# Reading a nanobody interface with a Fic family toxin

The target is the toxin component of a Streptomyces Fic family toxin-antitoxin system, possibly a single domain of it: MELPQLLTVAETLPRDPQIDDLGILTAACDRAFAVALEREVYPTLRYKAAALLEQLARHDALEHSNLQFAWLAVCEFARLNGYRLDAEPKDARDLVVGIRAYEVDVRDAARAISSWWEPVG

The starting binder is a nanobody of 119 residues: QLQLVETGGGLVKPGGSLRLSCVVSGFSVLFYTMAWVRQAPGKELEWVSSINSFEEDTYYEDSVKGRFTISTDNAKNTLYLQMSSLKPEDTAVYYCARATGRPHDYDYWGQGTQVTVSS

In silico complex, binder last:
């Protein structure tokens, strides 16, 4: 997932939130696909999804709707890789809220995402 | 299939109250911005209220602020509009609709429920 795809997700949000900080969006992409010491920092798609979700839930890139944006971005990330997130709506919201509150870390998020990670087709 | 079904309309005297319900199937009201839109006889569609349950944000048209309350029951996948201090000007068909990302753009609609405020 790259910056243009995140911008497309943001355009789907009602009430058209302004993008307050493009740097947060760029950082979220760079984190998910980070390579350090010639190794992927987040070695699985599910871990990359969790890293993306954590970054976008904790850092407000948009004027409003940042929690919904974070969830939609992870759903789009899964879709682009041939997967869907089969989560009950309340559980999805509880995950994003818990991440923002620093009650859920990237490992916990990856476990939750893994439990919902379903191939499409 | 996607379906939105409004109920709760009726005839009420000025100053009265009604609660409209919209039962949704095929998608979760928690993931989408939902709206109430109304059309009075001979008039254009008018946005009334919206709710983004994921963000816990509500929005109201100026003429209904303080009189109408939008809410959801996510367990029942149901959208509500609590209307009070009703005026004859509130007479309209009220529609439940799902908002898109574009202003005043809705991709799924209910059939509507008639609200009539009259002496």

The site includes target loop residues P14, R15 and S65, a helical stretch carrying L67, Q68 and W71, and another carrying P89, A92, R93 and V96. The nanobody meets it mainly through its first two binding loops, CDR1 and CDR2, with less contact from CDR3. Numbering runs sequentially along each chain and follows no antibody scheme.

All structures and binding changes here are computed, not measured. Each variant makes one substitution in the best design so far, called the reference, and is compared with it.

## 1. T100S

Is the T100S variant better, worse or the same as the reference for binding the target?

Result: Worse, by prediction. T100 in CDR3 only grazes target T12 and P14, yet with serine the binder cannot be placed confidently. Such light contacts do not explain the loss, though threonine's branched side chain may help shape the loop.

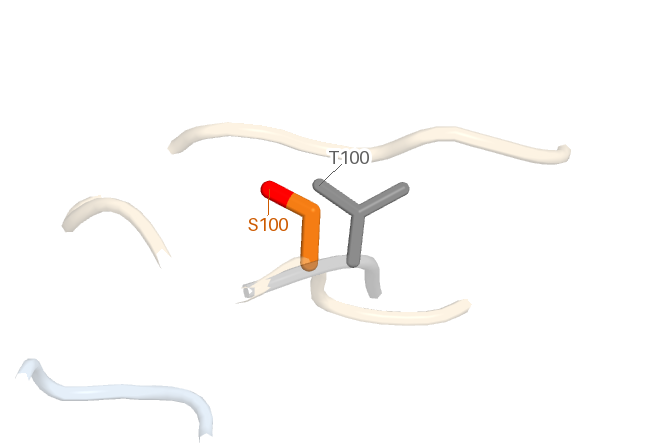
T100S, with the old side chain gray and the new one orange; target residues, blue in other close-ups, are too distant to be drawn. The close-ups each come from a single predicted structure, whose polar contacts are dashed; some don't hold up in repeat predictions, and the text doesn't count them.

## 2. F54A

Would you expect F54A to loosen this binder's hold on the target?

Result: Yes, the predicted hold loosens. F54 in CDR2 lies against target L67, Q68, W71, R93 and V96, and its backbone hydrogen-bonds to R93. The alanine variant has no reliable bound model, probably because a methyl group cannot fill the space where the ring spans both helical stretches.

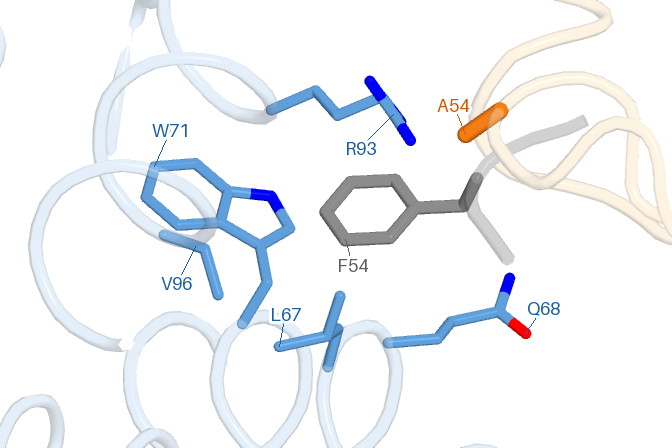
F54A laid onto the reference's pose, with target L67, Q68, W71, R93 and V96.

## 3. E55R

How is binding affected by E55R?

Result: Negatively, in the prediction. E55 in CDR2 rests against target S65, L67 and Q68 and hydrogen-bonds to the backbone of the last two. With arginine, the binder's placement is uncertain. A carboxylate can accept hydrogen bonds from backbone NH groups, whereas arginine's side chain is a donor and presumably cannot take over that role.

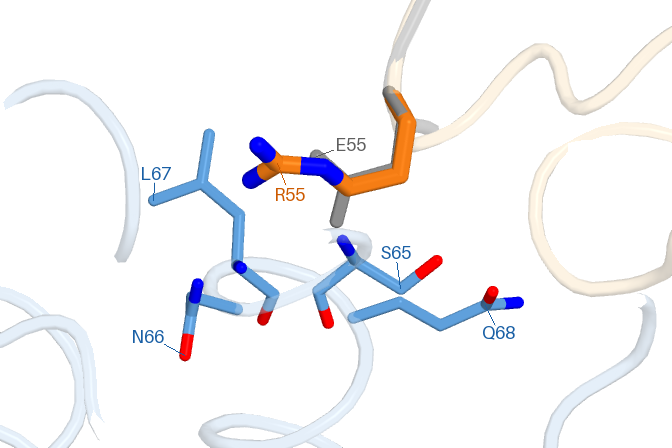
E55R laid onto the reference's pose, with target S65, N66, L67 and Q68.

## 4. F31I

Is the F31I version a better binder than the reference?

Result: Yes, it is predicted to be far better, and it becomes the reference. I31 in CDR1 keeps the backbone hydrogen bond to target Q68 and the packing against W71 and P89, but no longer reaches A92.

Elsewhere, binder Y32 now meets target L72, binder T33 hydrogen-bonds to target Q68, and binder A99 touches target P14. The smaller hydrophobic side chain seems to let its neighbors settle onto the surface.

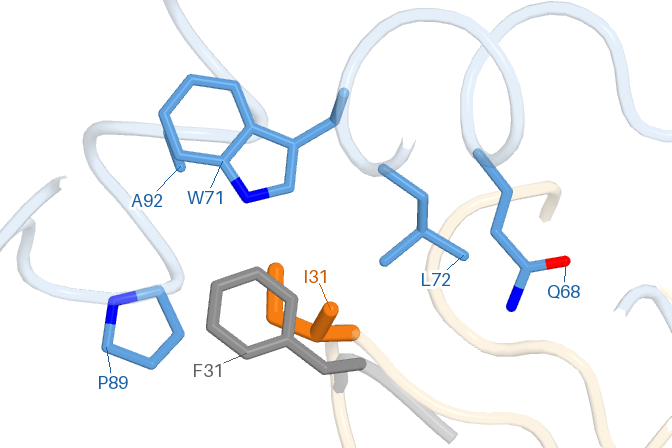
F31I beside target Q68, W71, L72, P89 and A92.

## 5. T33Y

Would you classify T33Y as affinity-enhancing, affinity-reducing or neutral?

Result: Strongly affinity-reducing, as computed. T33 in CDR1 sits against target P14 and hydrogen-bonds to target Q68, and the tyrosine variant yields no dependable complex. Both residues have a hydroxyl, but tyrosine carries it beyond a large ring that probably does not fit here.

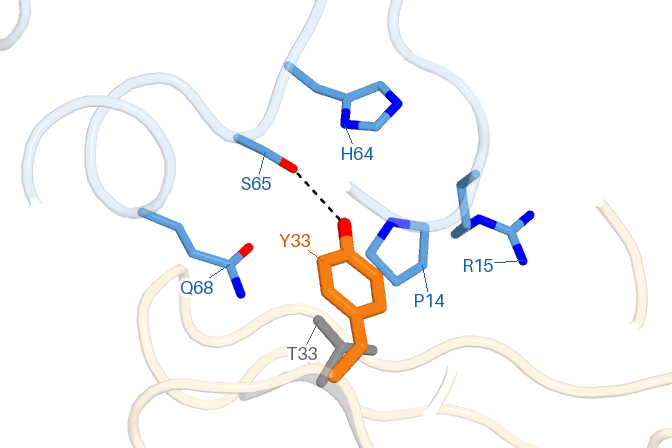
T33Y with target P14, R15, H64, S65 and Q68.

## 6. F54S

Is F54S harmful or helpful?

Result: Very harmful to predicted binding. A small polar group replaces the binder's ring among target L67, Q68, W71, R93 and V96, and no convincing bound arrangement emerges. Together with the alanine variant, this suggests that the patch needs hydrophobic bulk.

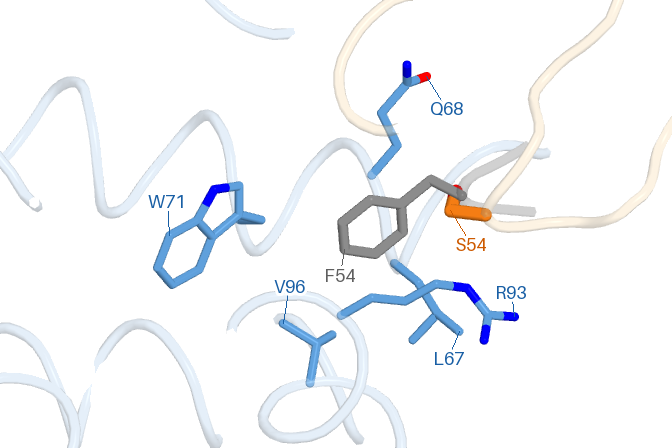
F54S laid onto the reference's pose, with target L67, Q68, W71, R93 and V96.

## 7. R102G

Does the R102G variant bind better than the reference, worse or the same?

Result: Better, by prediction, so R102G is carried forward with F31I. Neither arginine nor glycine at this CDR3 position makes a lasting contact with the target, so contacts do not explain the gain. Removing a positive charge or freeing the loop's backbone might help, but both ideas are conjecture.

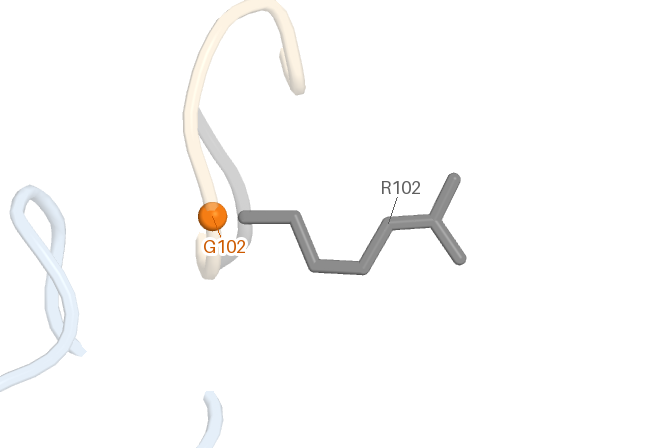
R102G, with no target residue near enough to be drawn.

## 8. E55D

Would you expect E55D to loosen the binder's hold?

Result: No, the predicted hold tightens, and this variant becomes the reference. Like the glutamate it replaces, binder D55 lies against target S65 and L67 and hydrogen-bonds to the backbone of N66, L67 and Q68.

Nearby, binder N52 gains a hydrogen bond to target S65 and packing against Q68, while binder L30 loses touch with target K90. Aspartate offers the same charge on a side chain one carbon shorter, which may draw CDR2 into a closer fit.

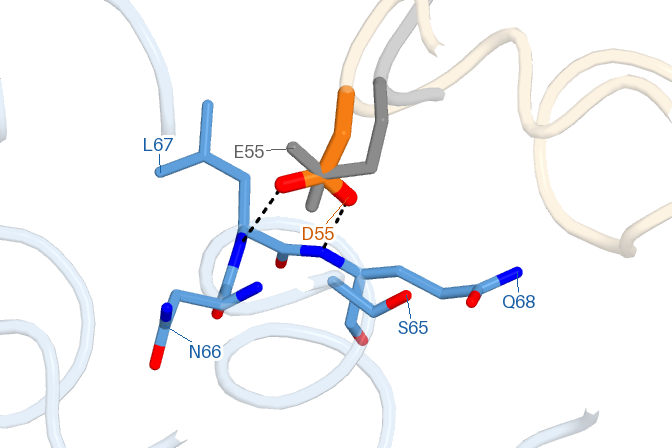
E55D beside target S65, N66, L67 and Q68.

## 9. L30F

How does L30F affect binding?

Result: Negatively, as modelled. At this CDR1 position, both leucine and phenylalanine contact target P89 and R93. Binder F54 picks up target A92, but binder N52 loses its hydrogen bond to target S65. The larger side chain may shift the binder enough to trade a useful polar contact for less useful packing.

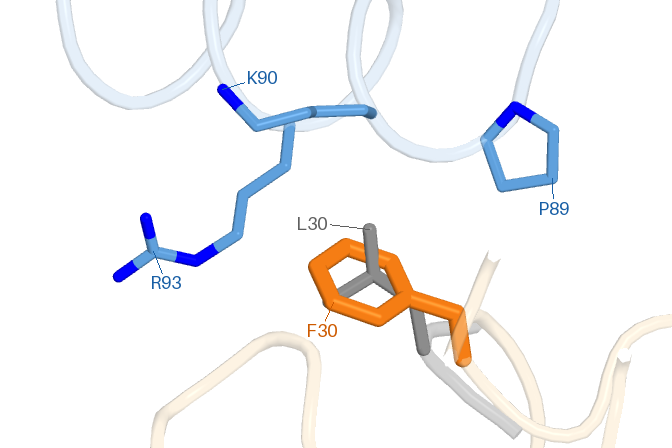
L30F with target P89, K90 and R93.

## 10. D55L

Does D55L make a better binder than the reference?

Result: No, it is predicted to be a far poorer one. Binder D55 hydrogen-bonds to the target backbone at N66, L67 and Q68, and with leucine there is no trustworthy placement. Leucine resembles aspartate in shape but cannot accept those bonds, which points to polar chemistry as a requirement here.

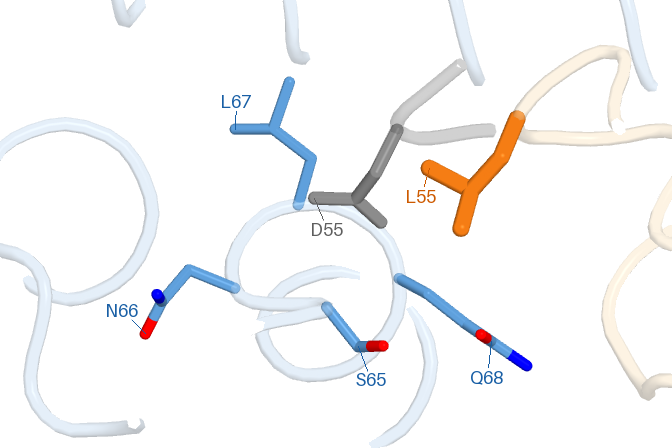
D55L beside target S65, N66, L67 and Q68.

## 11. S28V

Is S28V affinity-enhancing, affinity-reducing or neutral?

Result: Affinity-reducing, by a large predicted margin. V28 in CDR1 touches target P89, as serine does, but its neighbors change. Binder L30 exchanges target P89 for K90, binder I31 loses target W71, and binder Y32 loses target L72. A branched, nonpolar residue here appears to unseat much of the loop.

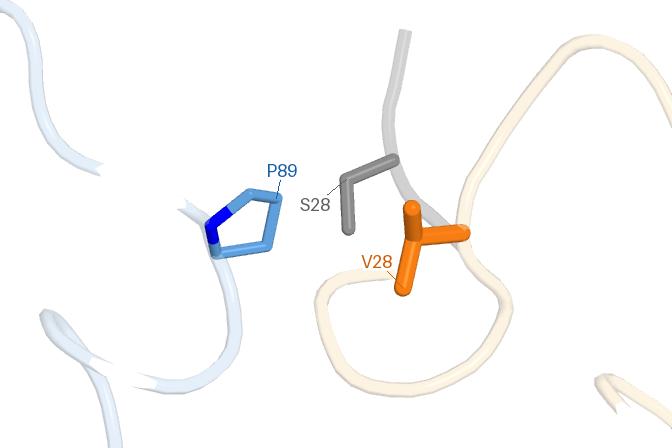
S28V next to target P89.

## 12. I31F

Is I31F harmful or helpful?

Result: Very harmful, according to the prediction. Restoring the binder's original phenylalanine keeps the contacts with target Q68, W71 and P89 and regains A92, but binder Y32 parts from target L72. This mirrors variant 4 and supports the idea that the ring hinders its neighbor's fit.

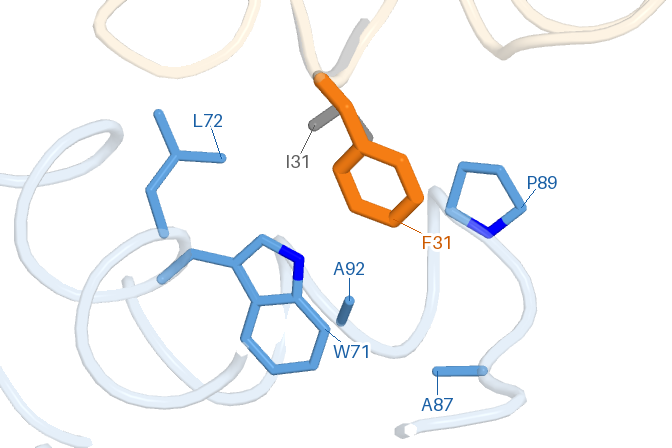
I31F with target W71, L72, A87, P89 and A92.

## 13. S53A

Is the S53A variant better, worse or the same for binding?

Result: About the same in the prediction, so the reference keeps S53. Either residue at this CDR2 position merely brushes target R93, suggesting that the serine hydroxyl contributes little.

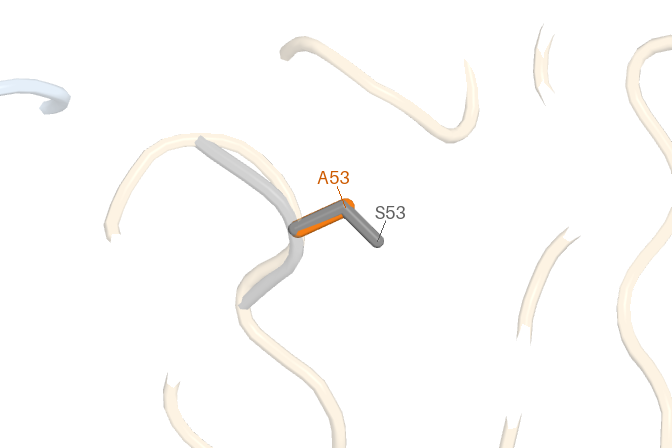
S53A, with no target residue close enough to appear.

## 14. T33R

Would you expect T33R to loosen the hold on the target?

Result: Yes, the modelled hold loosens greatly. Binder R33 still lies against target P14 and adds a hydrogen bond to its backbone. However, it gives up the bond to target Q68 and brings a positive charge close to target R15. Repulsion probably contributes, and the tyrosine variant suggests that size is also a problem.

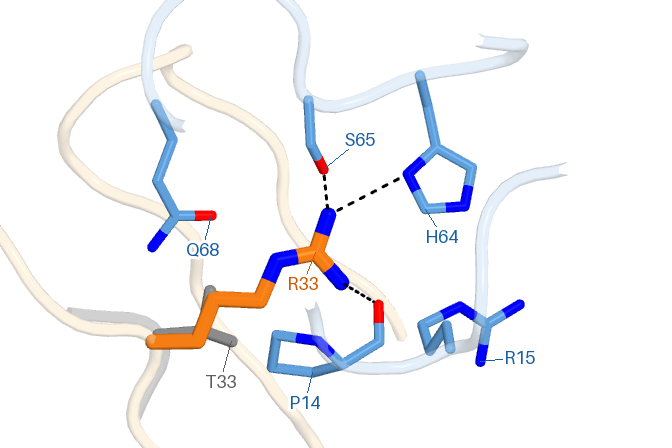
T33R with target P14, R15, H64, S65 and Q68.

## 15. I31Y

How is binding affected by I31Y?

Result: Very negatively, as computed. Binder Y31 retains isoleucine's contacts, reaches target A92 and hydrogen-bonds to the backbone of target A87. Meanwhile, binder Y32 loses target L72, and target Q68 loses both its hydrogen bond with binder T33 and its packing with binder N52. As with phenylalanine, the ring's own gains seem to cost more elsewhere.

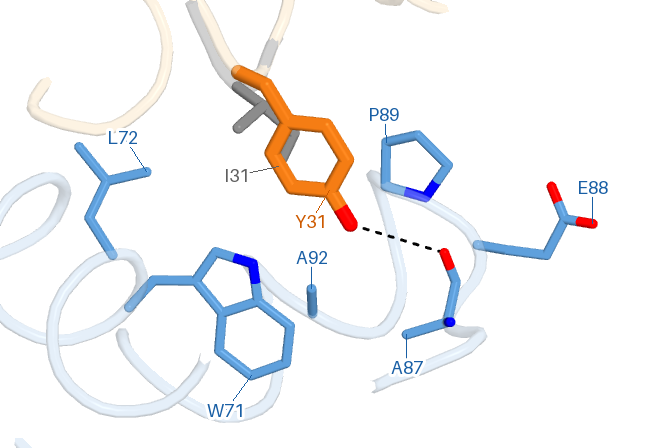
I31Y with target W71, L72, A87, E88, P89 and A92.

## 16. D55S

Is the D55S version a better binder than the reference?

Result: No, its predicted binding is far poorer. Binder S55 only skims target S65 through Q68, and aspartate's hydrogen bonds to that backbone are gone. Polarity alone appears insufficient, since serine lacks both the reach and the charge of a carboxylate.

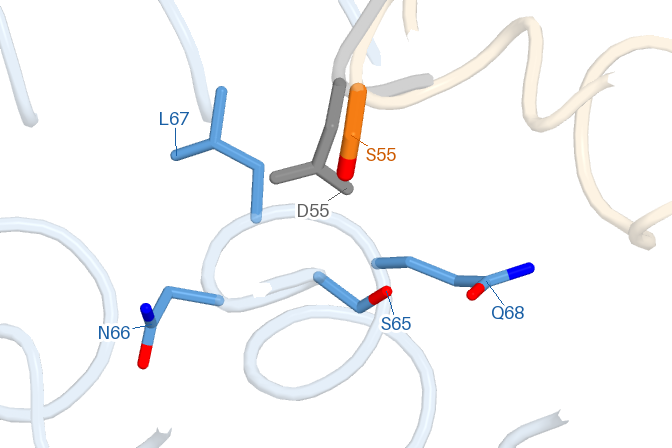
D55S beside target S65, N66, L67 and Q68.

## 17. N52Q

Would you call N52Q affinity-enhancing, affinity-reducing or neutral?

Result: Sharply affinity-reducing, by prediction. N52 in CDR2 hydrogen-bonds to target S65 and Q68. Glutamine stays against Q68 but makes neither bond, probably because its extra carbon carries the same amide group out of position.

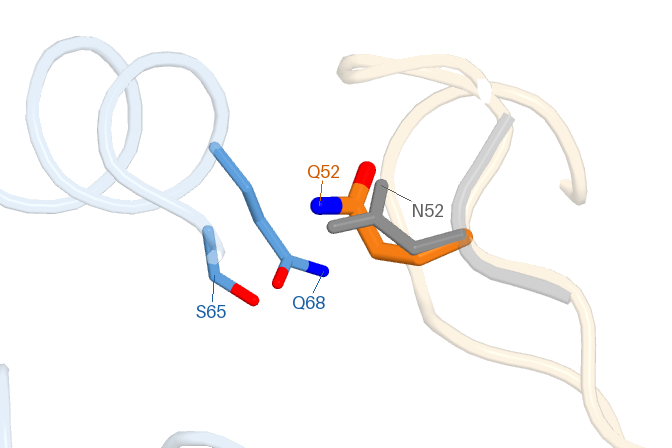
N52Q with target S65 and Q68.

## What the target wants from a binder

The best design combines F31I, E55D and R102G, has a confidently modelled interface, and is predicted to bind far better than the start: QLQLVETGGGLVKPGGSLRLSCVVSGFSVLIYTMAWVRQAPGKELEWVSSINSFDEDTYYEDSVKGRFTISTDNAKNTLYLQMSSLKPEDTAVYYCARATGGPHDYDYWGQGTQVTVSS

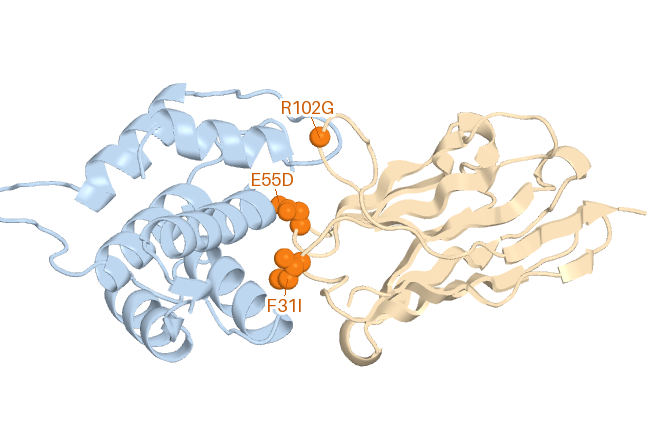
The final complex, with the target pale blue, the binder pale orange and the side chains that differ from the start as orange spheres.

In CDR2, the predictions favor a large hydrophobic ring at binder position 54, set among target L67, W71 and V96. They favor a carboxylate at 55, preferably aspartate, facing the target backbone from N66 to Q68, and asparagine at 52 to bond with target S65 and Q68. Binder E56 forms a salt bridge with target R93, though no variant tests its value.

In CDR1, they favor serine at 28, leucine at 30 and isoleucine at 31 around target P89, with a compact threonine at 33 between target P14 and Q68. In CDR3, they prefer T100 and G102, on either side of the backbone hydrogen bond from binder G101 to target T12.

The predictions disfavor aromatic rings at binder positions 30 and 31, valine at 28, bulky residues at 33, a longer amide at 52, small residues at 54 and loss of the acid at 55. Across CDR1 and CDR2, they tend to reward side chains that fit their own place while leaving their neighbors in contact with the target.